The target is a putative PAS/PAC sensor protein from Synechococcales.

Target sequence: MADLDSEKVTIDQLRGTALPFLRADQEGIVVEINEAFQQVYGWLPDDILGRSLGLILPTFFKDAHHLGFSRFRITEGVGSEVLNHPLKLKTVCKDLREVESEHFIVAEREGSTWSFAATLTPLE

Starting nanobody (VHH) binder, numbered sequentially along the chain: QVQLQESGGGLVQAGGSLRLSCTTSGFTSSIRQFSWFRQAPGEEREFVGAIISSGAFTDYADSVKGRFTISRDNAKNTFYLQMNSLKTEDTAVYYCAAGRSVLGRIEELLDYWGQGTQVTVSS

Predicted structure:
């Protein structure tokens, strides 16, 4: 587990890609977005910082994603199937359009809590 | 299996141009990103640029932005790196790479690599 984790993608690596990017705390609250995310999906900082990342997920997926956050915290990240590989998911824009996207999600330990980040890239 | 092969490297004067080609073969339908990396002697391999397979997004290292352009020719299974205004610090072995993620900057996510082609920029 640790040797595979030593090769995994970091939050800073995702932030450095210039792709649409967001970061959330372990409760799933958005704490950071970049300019590319705003331009592509239409969410401004005032619209989404401090709010649940569930806003960018299709309604039927919101509950499953929330449960995944809870399971991740209970297991300390062991066995997570959604981290460190590309996921093909729809991203919900501010105007409610759904855009097929690649979500690439990573997590890093910050003291006793987790921080989560993702790139969200439209696939068209 | 996917195979990548670079071509077009060589010697060029500073200020000149070269175009590198990367030809892909094998089963490529799962490929989402094509990238170029380079490695100068004694240095770590560094990202140069990337294009997602749809063509919707390109990305470049700051050191080459405005001088290098990546493009694709789907009919020939080839993608290119057009290098203009070359500088001596662009001297390196250039590698093409491909992966199943659009994160083309992240070397660890590139599943397939070419053998490399030498580019030498003389003053």
């Amino acid at each position: 587990m640790a040797d595979l984790d030593s090769e995994k993608v970091t939050i800073d690596q995702l932030r450095g890609t210039a792709l649409p990017f967001l970061r959330a705390d372990q409760e799933g609250i958005v704490v950071e977005i970049n300019e590319a995310f705003q331009q592509v999906y239409g969410w401004l900082p005032d619209d989404i910082l401090g709010r649940s990342l569930g806003l960018i997920l299709p309604t039927f997926f919101k509950d499953a994603h929330h449960l995944g956050f809870s399971r991740f915290r209970i297991t300390e990240g062991v066995g997570s199937e959604v981290l460190n590989h590309p996921l093909k998911l729809k991203t919900v824009c501010k105007d409610l359009r759904e855009v097929e996207s690649e979500h690439f999600i990573v997590a890093e330990r910050e003291g006793s809590t987790w921080s989560f980040a993702a790139t969200l890239t439209p696939l068209e | 299996q996917v195979q990548l092969q670079e071509s077009g490297g060589g010697l060029v004067q500073a200020g000149g141009s070269l175009r590198l080609s990367c030809t892909t073969s094998g089963f490529t339908s799962s490929i989402r990103q094509f990238s170029w990396f380079r490695q100068a002697p004694g240095e770590e391999r560094e990202f140069v640029g990337a294009i997602i397979s749809s063509g919707a997004f390109t990305d470049y290292a700051d050191s080459v932005k405005g001088r290098f352009t990546i493009s694709r020719d789907n009919a020939k299974n080839t993608f290119y790196l057009q290098m203009n205004s070359l500088k001596t610090e662009d001297t390196a072995v250039y590698y093409c790479a491909a992966g199943r993620s659009v994160l083309g900057r992240i070397e660890e996510l590139l599943d397939y690599w070419g053998q490399g082609t030498q580019v030498t920029v003389s003053s």

All structures and binding changes here are computed, not measured.

The first mutant, with leucine in place of Ile106 in the binder's CDR3, is predicted to underperform the starting design. Isoleucine rests against the target's Val9 and Gln13, whereas the leucine mutant cannot be placed reliably. The two side chains are the same size, so the position of the branch may matter.

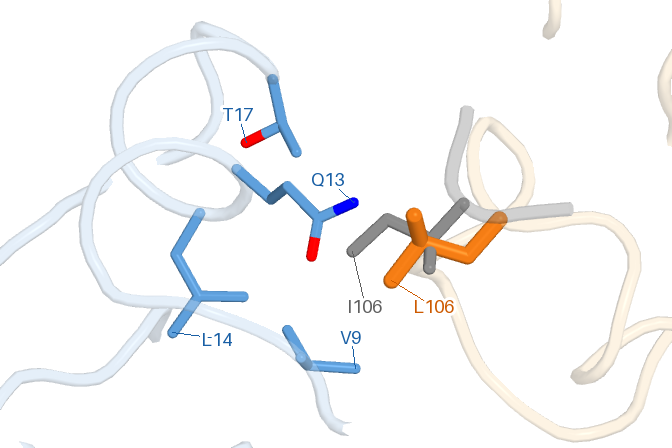
Leucine (orange) in place of Ile106 (gray), with target residues Val9, Gln13, Leu14 and Thr17 (blue). These views use one predicted model apiece and draw its polar contacts as dashes; the text follows the consensus of the predictions, so the two can differ.

Taken on its own, leucine in place of Val102 in CDR3 appears to disfavor modelled binding. Valine makes a backbone hydrogen bond to the target's Glu102 and nestles against that residue and Thr121. The mutant has no dependable pose, perhaps because a longer side chain pushes the backbone away from its partner.

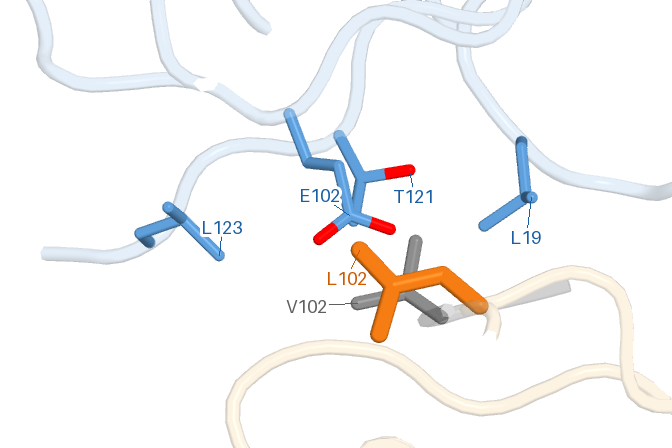
Leucine in place of Val102, with target residues Leu19, Glu102, Thr121 and Leu123.

Asparagine in place of Arg100 in CDR3 is expected to leave affinity about the same. Either residue only grazes the target's Pro86 and Glu102, so arginine's charge and length seem to add little. The starting sequence remains the working design.

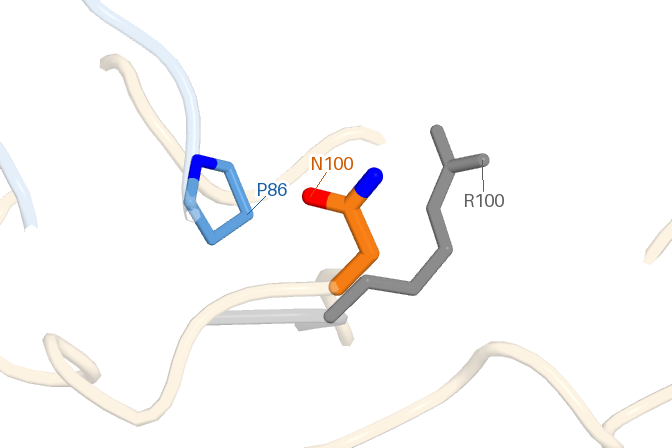
Asparagine in place of Arg100, with target residue Pro86.

Methionine in place of Leu109 in CDR3 makes little difference to predicted binding. Both hydrophobic side chains lie against the target's Val9 and Phe104, which suggests some tolerance of shape here. Leucine stays.

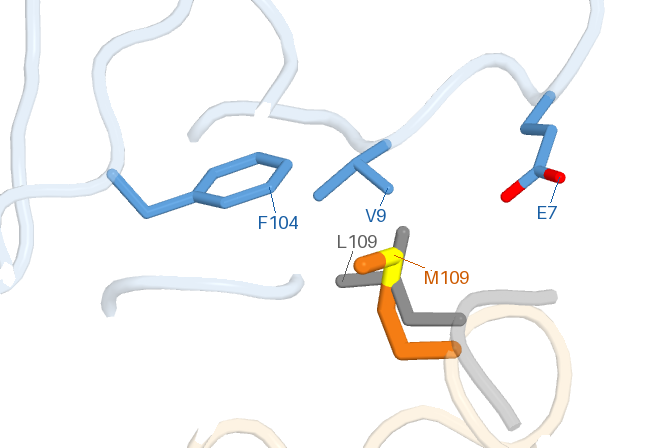
Methionine in place of Leu109, with target residues Glu7, Val9 and Phe104.

If we introduce glycine in place of Arg105 in CDR3, we see looser predicted binding. Arginine hydrogen-bonds to the backbone of the target's Gly16, and without it the binder's placement is uncertain. Glycine removes the side chain and may also make the loop too flexible.

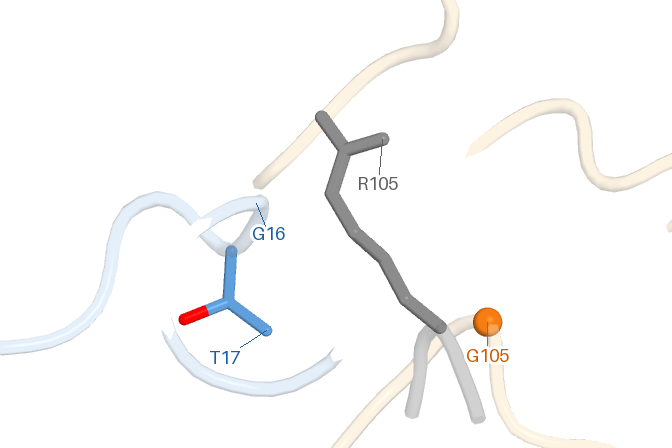
Glycine in place of Arg105, with target residues Gly16 and Thr17.

The mutant with tryptophan in place of Val102 falls short of the working design in computed binding. No trustworthy pose emerges, and the large indole ring plausibly lacks room where valine meets the target's Glu102 and Thr121.

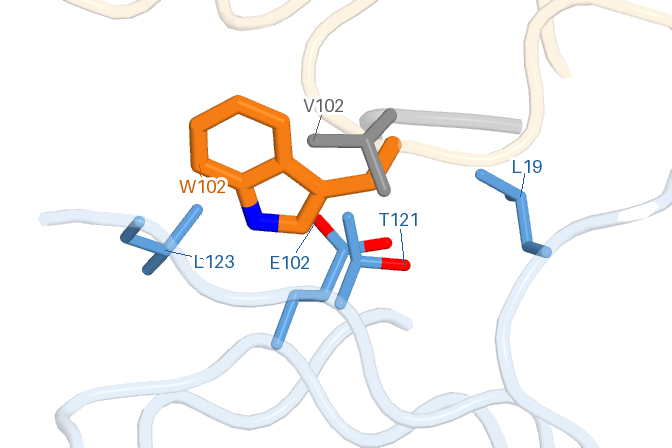
Tryptophan in place of Val102, overlaid on the working design's pose, with target residues Leu19, Glu102, Thr121 and Leu123.

By itself, tyrosine in place of Asp59 in CDR2 is predicted to disfavor binding. Aspartate only brushes the target's Thr17 and Ala18, and the mutant's contacts cannot be assigned. Such light contact does not explain the loss.

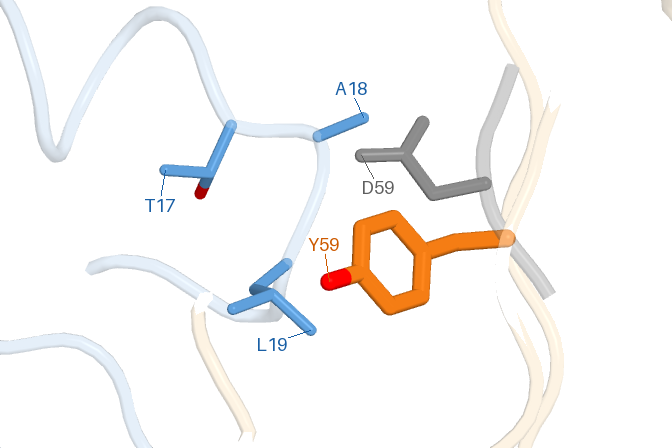
Tyrosine in place of Asp59, with target residues Thr17, Ala18 and Leu19.

Asparagine in place of Ser101 in CDR3 is expected to lower affinity. Serine sits against the target's Pro86 and hydrogen-bonds to its Glu102. Asparagine can also form hydrogen bonds, yet it gives no settled pose, so serine's compactness may be what suits the site.

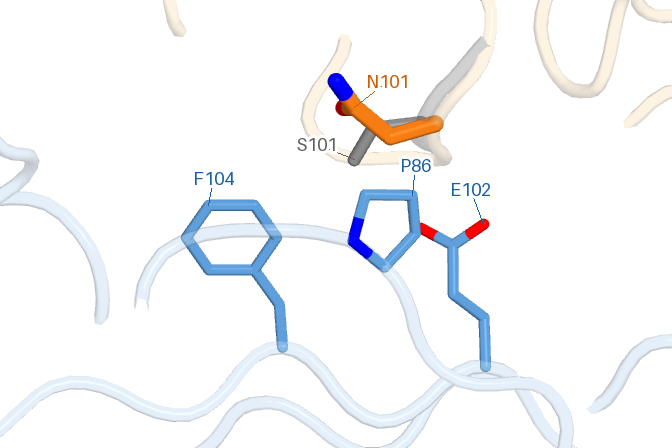
Asparagine in place of Ser101, with target residues Pro86, Glu102 and Phe104.

Leucine in place of Arg105 makes the nanobody bind worse in the prediction. Its pose is unresolved, leaving no evidence of the hydrogen bond to the target's Gly16. Since glycine also loses ground, the position seems to need arginine's polar reach more than simple bulk.

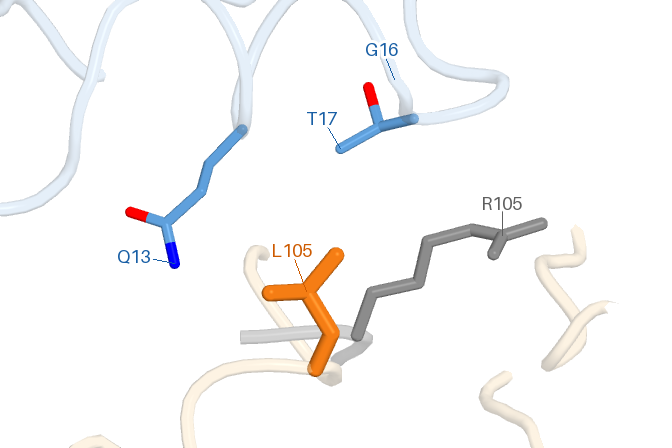
Leucine in place of Arg105, with target residues Gln13, Gly16 and Thr17.

With arginine in place of Glu108 in CDR3, we see tighter modelled binding. Glutamate hardly reaches the target's Glu7 and Gln13. Arginine hydrogen-bonds to the target backbone at Ser6, Glu7 and Lys8, lies along Ser6 and Glu7, and also bonds to Gln13. A long, positive hydrogen-bond donor probably suits these carbonyls and the nearby acid better than another acid does. The binder gives up Arg105's bond to target Gly16 and Ile106's contact with target Gln13, but this mutant becomes the working design.

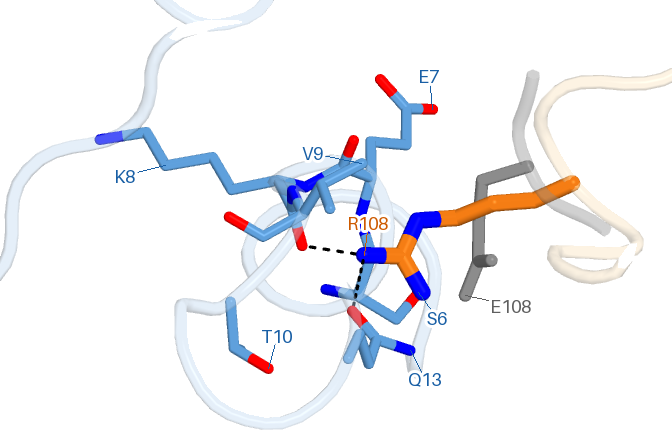
Arginine in place of Glu108, with target residues Ser6, Glu7, Lys8 and Gln13.

The mutant with arginine in place of Ser101 is predicted to underperform the new working design by a wide margin. It has no reliable pose, although a positive charge might seem a good match for the target's Glu102. As with asparagine, the space beside target Pro86 may be too tight.

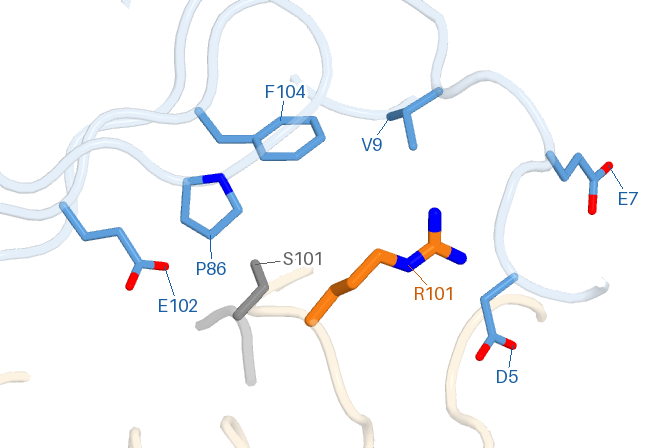
Arginine in place of Ser101, with target residues including Pro86, Glu102 and Phe104.

Taken alone, arginine in place of Val102 appears to strongly disfavor computed binding. Valine's close fit against the target's Glu102 and Thr121 gives way to an uncertain placement. Aliphatic, aromatic and charged replacements have now all fared worse, which points to their greater size.

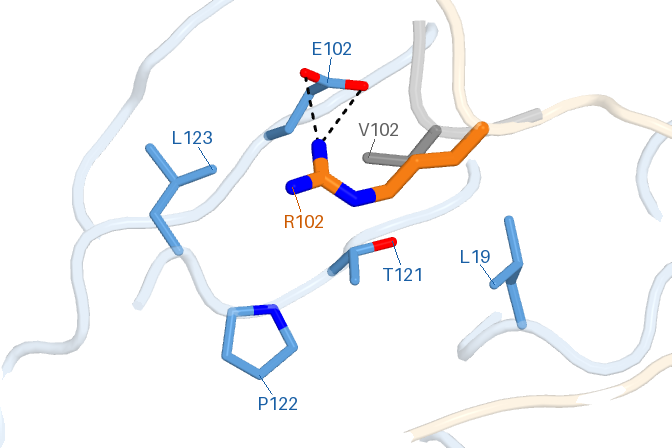
Arginine in place of Val102, with target residues Leu19, Glu102, Thr121, Pro122 and Leu123.

Tyrosine in place of Ser54 in CDR2 is expected to leave affinity intact. Serine skims the target's Leu123, while tyrosine finds no consistent partner. Elsewhere, binder residues Arg32, Ile52 and Ile106 gain contact with target Leu123, Leu19 and Gln13 respectively, and Arg32 is no longer close to target Lys88. These shifts bring no clear net benefit, and serine stays.

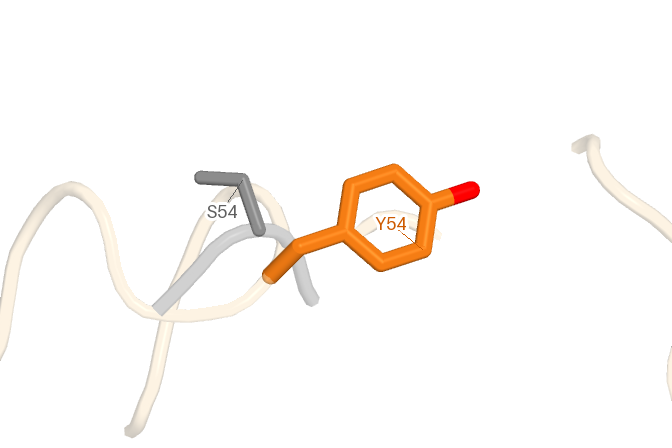
Tyrosine in place of Ser54, with the earlier binder overlaid on the mutant's pose and no target residue near enough to draw.

Tryptophan in place of Arg32 in CDR1 makes predicted binding worse. Arginine lies near the target's Lys88, a potentially repulsive pairing, but replacing it leaves the pose in doubt. Any relief from removing the charge may be outweighed by the bulky ring.

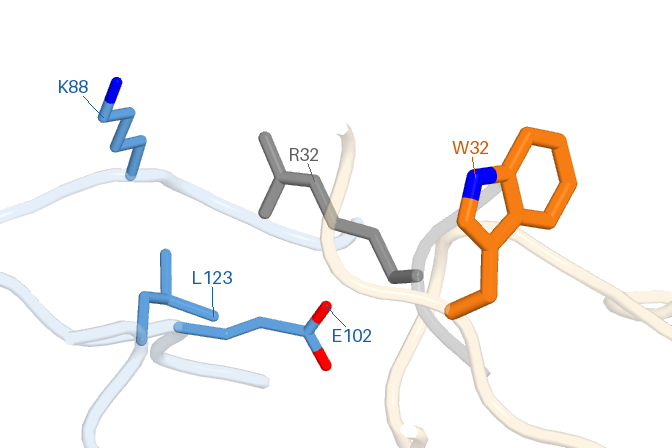
Tryptophan in place of Arg32, with target residues Lys88, Glu102 and Leu123.

If we put alanine in place of Val102, predicted binding becomes much tighter. Alanine keeps the backbone hydrogen bond to the target's Glu102 and still fits against that residue and Thr121. The binder's Arg32 trades its proximity to target Lys88 for a salt bridge with target Glu102 and contact with Leu123, while binder Ile52 reaches target Thr121. Binder Ser101 loses its bond to target Glu102, and binder Leu109 its contact with target Phe104. The smaller side chain may let the surrounding loops seat better, consistent with the losses from larger ones. The edit joins the working design.

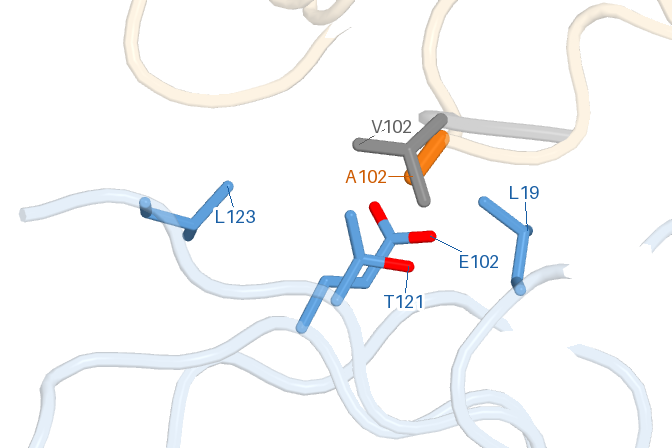
Alanine in place of Val102, with target residues Leu19, Glu102, Thr121 and Leu123.

The mutant with proline in place of Arg100 falls far behind the working design in modelled binding. Proline, like arginine, makes only glancing contact with the target's Pro86 and Glu102, so the differences lie elsewhere. Binder Arg105 loses a hydrogen bond to the backbone of target Thr17, binder Ala56 leaves target Leu123, and binder Ile52 shifts from target Thr121 to Leu123, although Ser101 regains its bond to target Glu102. Since asparagine is tolerated in the starting design, proline's constraint on the loop backbone is a likelier cause than the lost charge.

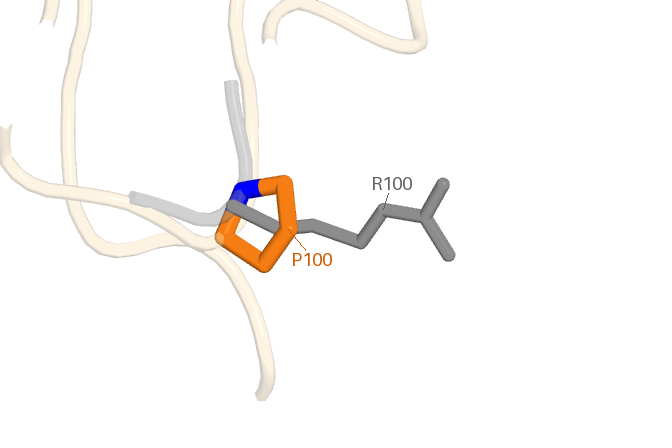
Proline in place of Arg100, with no target residue near enough to draw.

On its own, leucine in place of Gly104 in CDR3 appears to favor predicted binding. Glycine has no stable contact, whereas leucine leans on the target's Leu19. Binder Ile52 also meets Leu19, and binder Phe57 and Asp59 gain contact with target Val40 and Thr17 respectively. Binder Ser54 loses a hydrogen bond to the backbone of target Leu123, and binder Ala56 parts from target Leu123 and Glu124. Fuller burial of the hydrophobic Leu19 plausibly outweighs those losses, and the edit is carried forward.

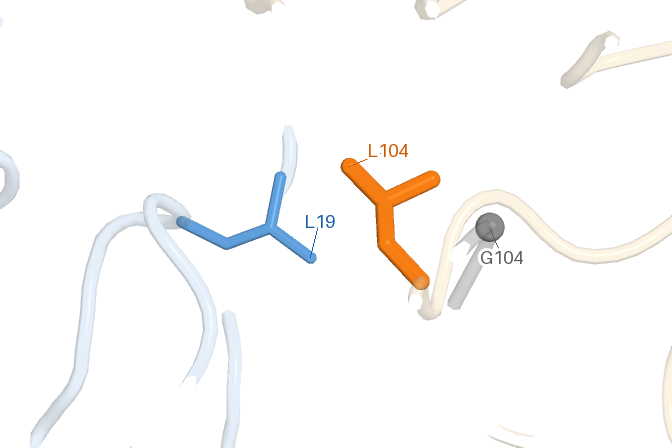
Leucine in place of Gly104, with target residue Leu19.

Tyrosine in place of Phe57 in CDR2 is expected to lower affinity. Phenylalanine touches the target's Leu19, Pro20, Val40 and Pro122, and tyrosine keeps all but Val40. Binder Ile52 also leaves target Leu19, and binder Asp59 loses its contact with target Thr17 and its bond to the Ala18 backbone. New contacts from binder Ser54, Ala56 and Ala102 to the target's C-terminal stretch do not compensate. The added hydroxyl probably sits poorly in this nonpolar patch, and phenylalanine stays.

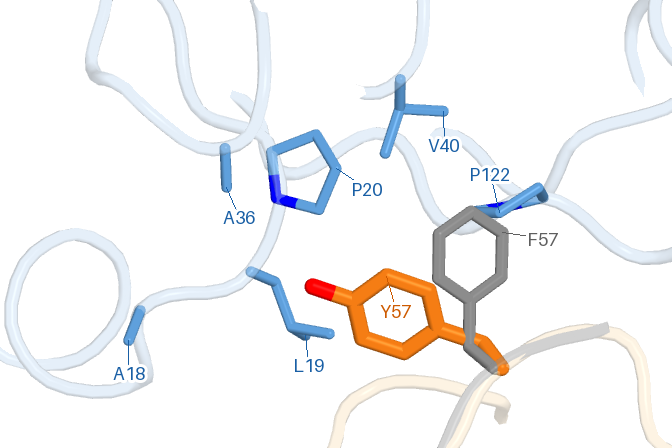
Tyrosine in place of Phe57, with the earlier binder overlaid on the mutant's pose and target residues including Leu19, Pro20, Val40 and Pro122.

The best design overall carries alanine in place of Val102, leucine in place of Gly104 and arginine in place of Glu108. It is predicted to bind far better than the starting design, and its interface is modelled with confidence.

Final sequence: QVQLQESGGGLVQAGGSLRLSCTTSGFTSSIRQFSWFRQAPGEEREFVGAIISSGAFTDYADSVKGRFTISRDNAKNTFYLQMNSLKTEDTAVYYCAAGRSALLRIERLLDYWGQGTQVTVSS

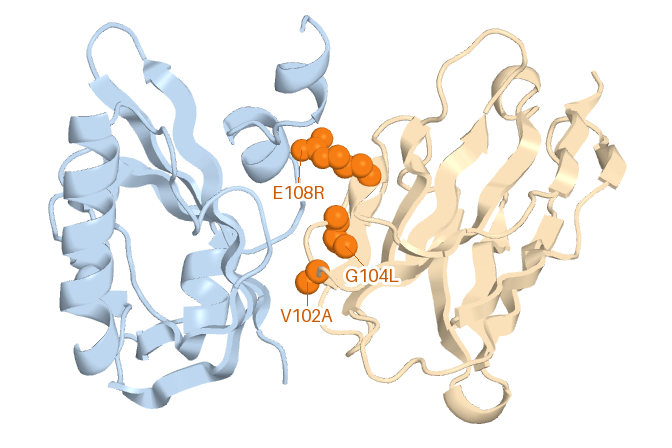
The final complex, with the target pale blue, the binder pale orange and the side chains that differ from the start as orange spheres.

The predictions favor a binder whose CDR3 lies close against the target's strand at Glu102, held by backbone hydrogen bonds from binder Ala102 and Leu103. Small side chains suit this approach: serine at binder position 101, which also bonds to target Glu102 in the final design, and alanine at 102. Binder Arg32 adds a salt bridge to the same glutamate.

Around this center, the modelled interface is largely hydrophobic. Binder Leu103 covers target Leu14, Phe104 and Thr119, while binder Ile52, Phe57 and Leu104 gather on target Leu19. Isoleucine is preferred to leucine at binder position 106, and either leucine or methionine serves at 109. Polar binder residues hold the target backbone: Arg105 at Gly16, Arg108 at Glu7 and Asp59 at Ala18.

In the binder, the predictions argue against larger side chains at 101 or 102, proline at 100, glycine or leucine at 105, glutamate at 108, tryptophan at 32, and tyrosine at 57 or 59.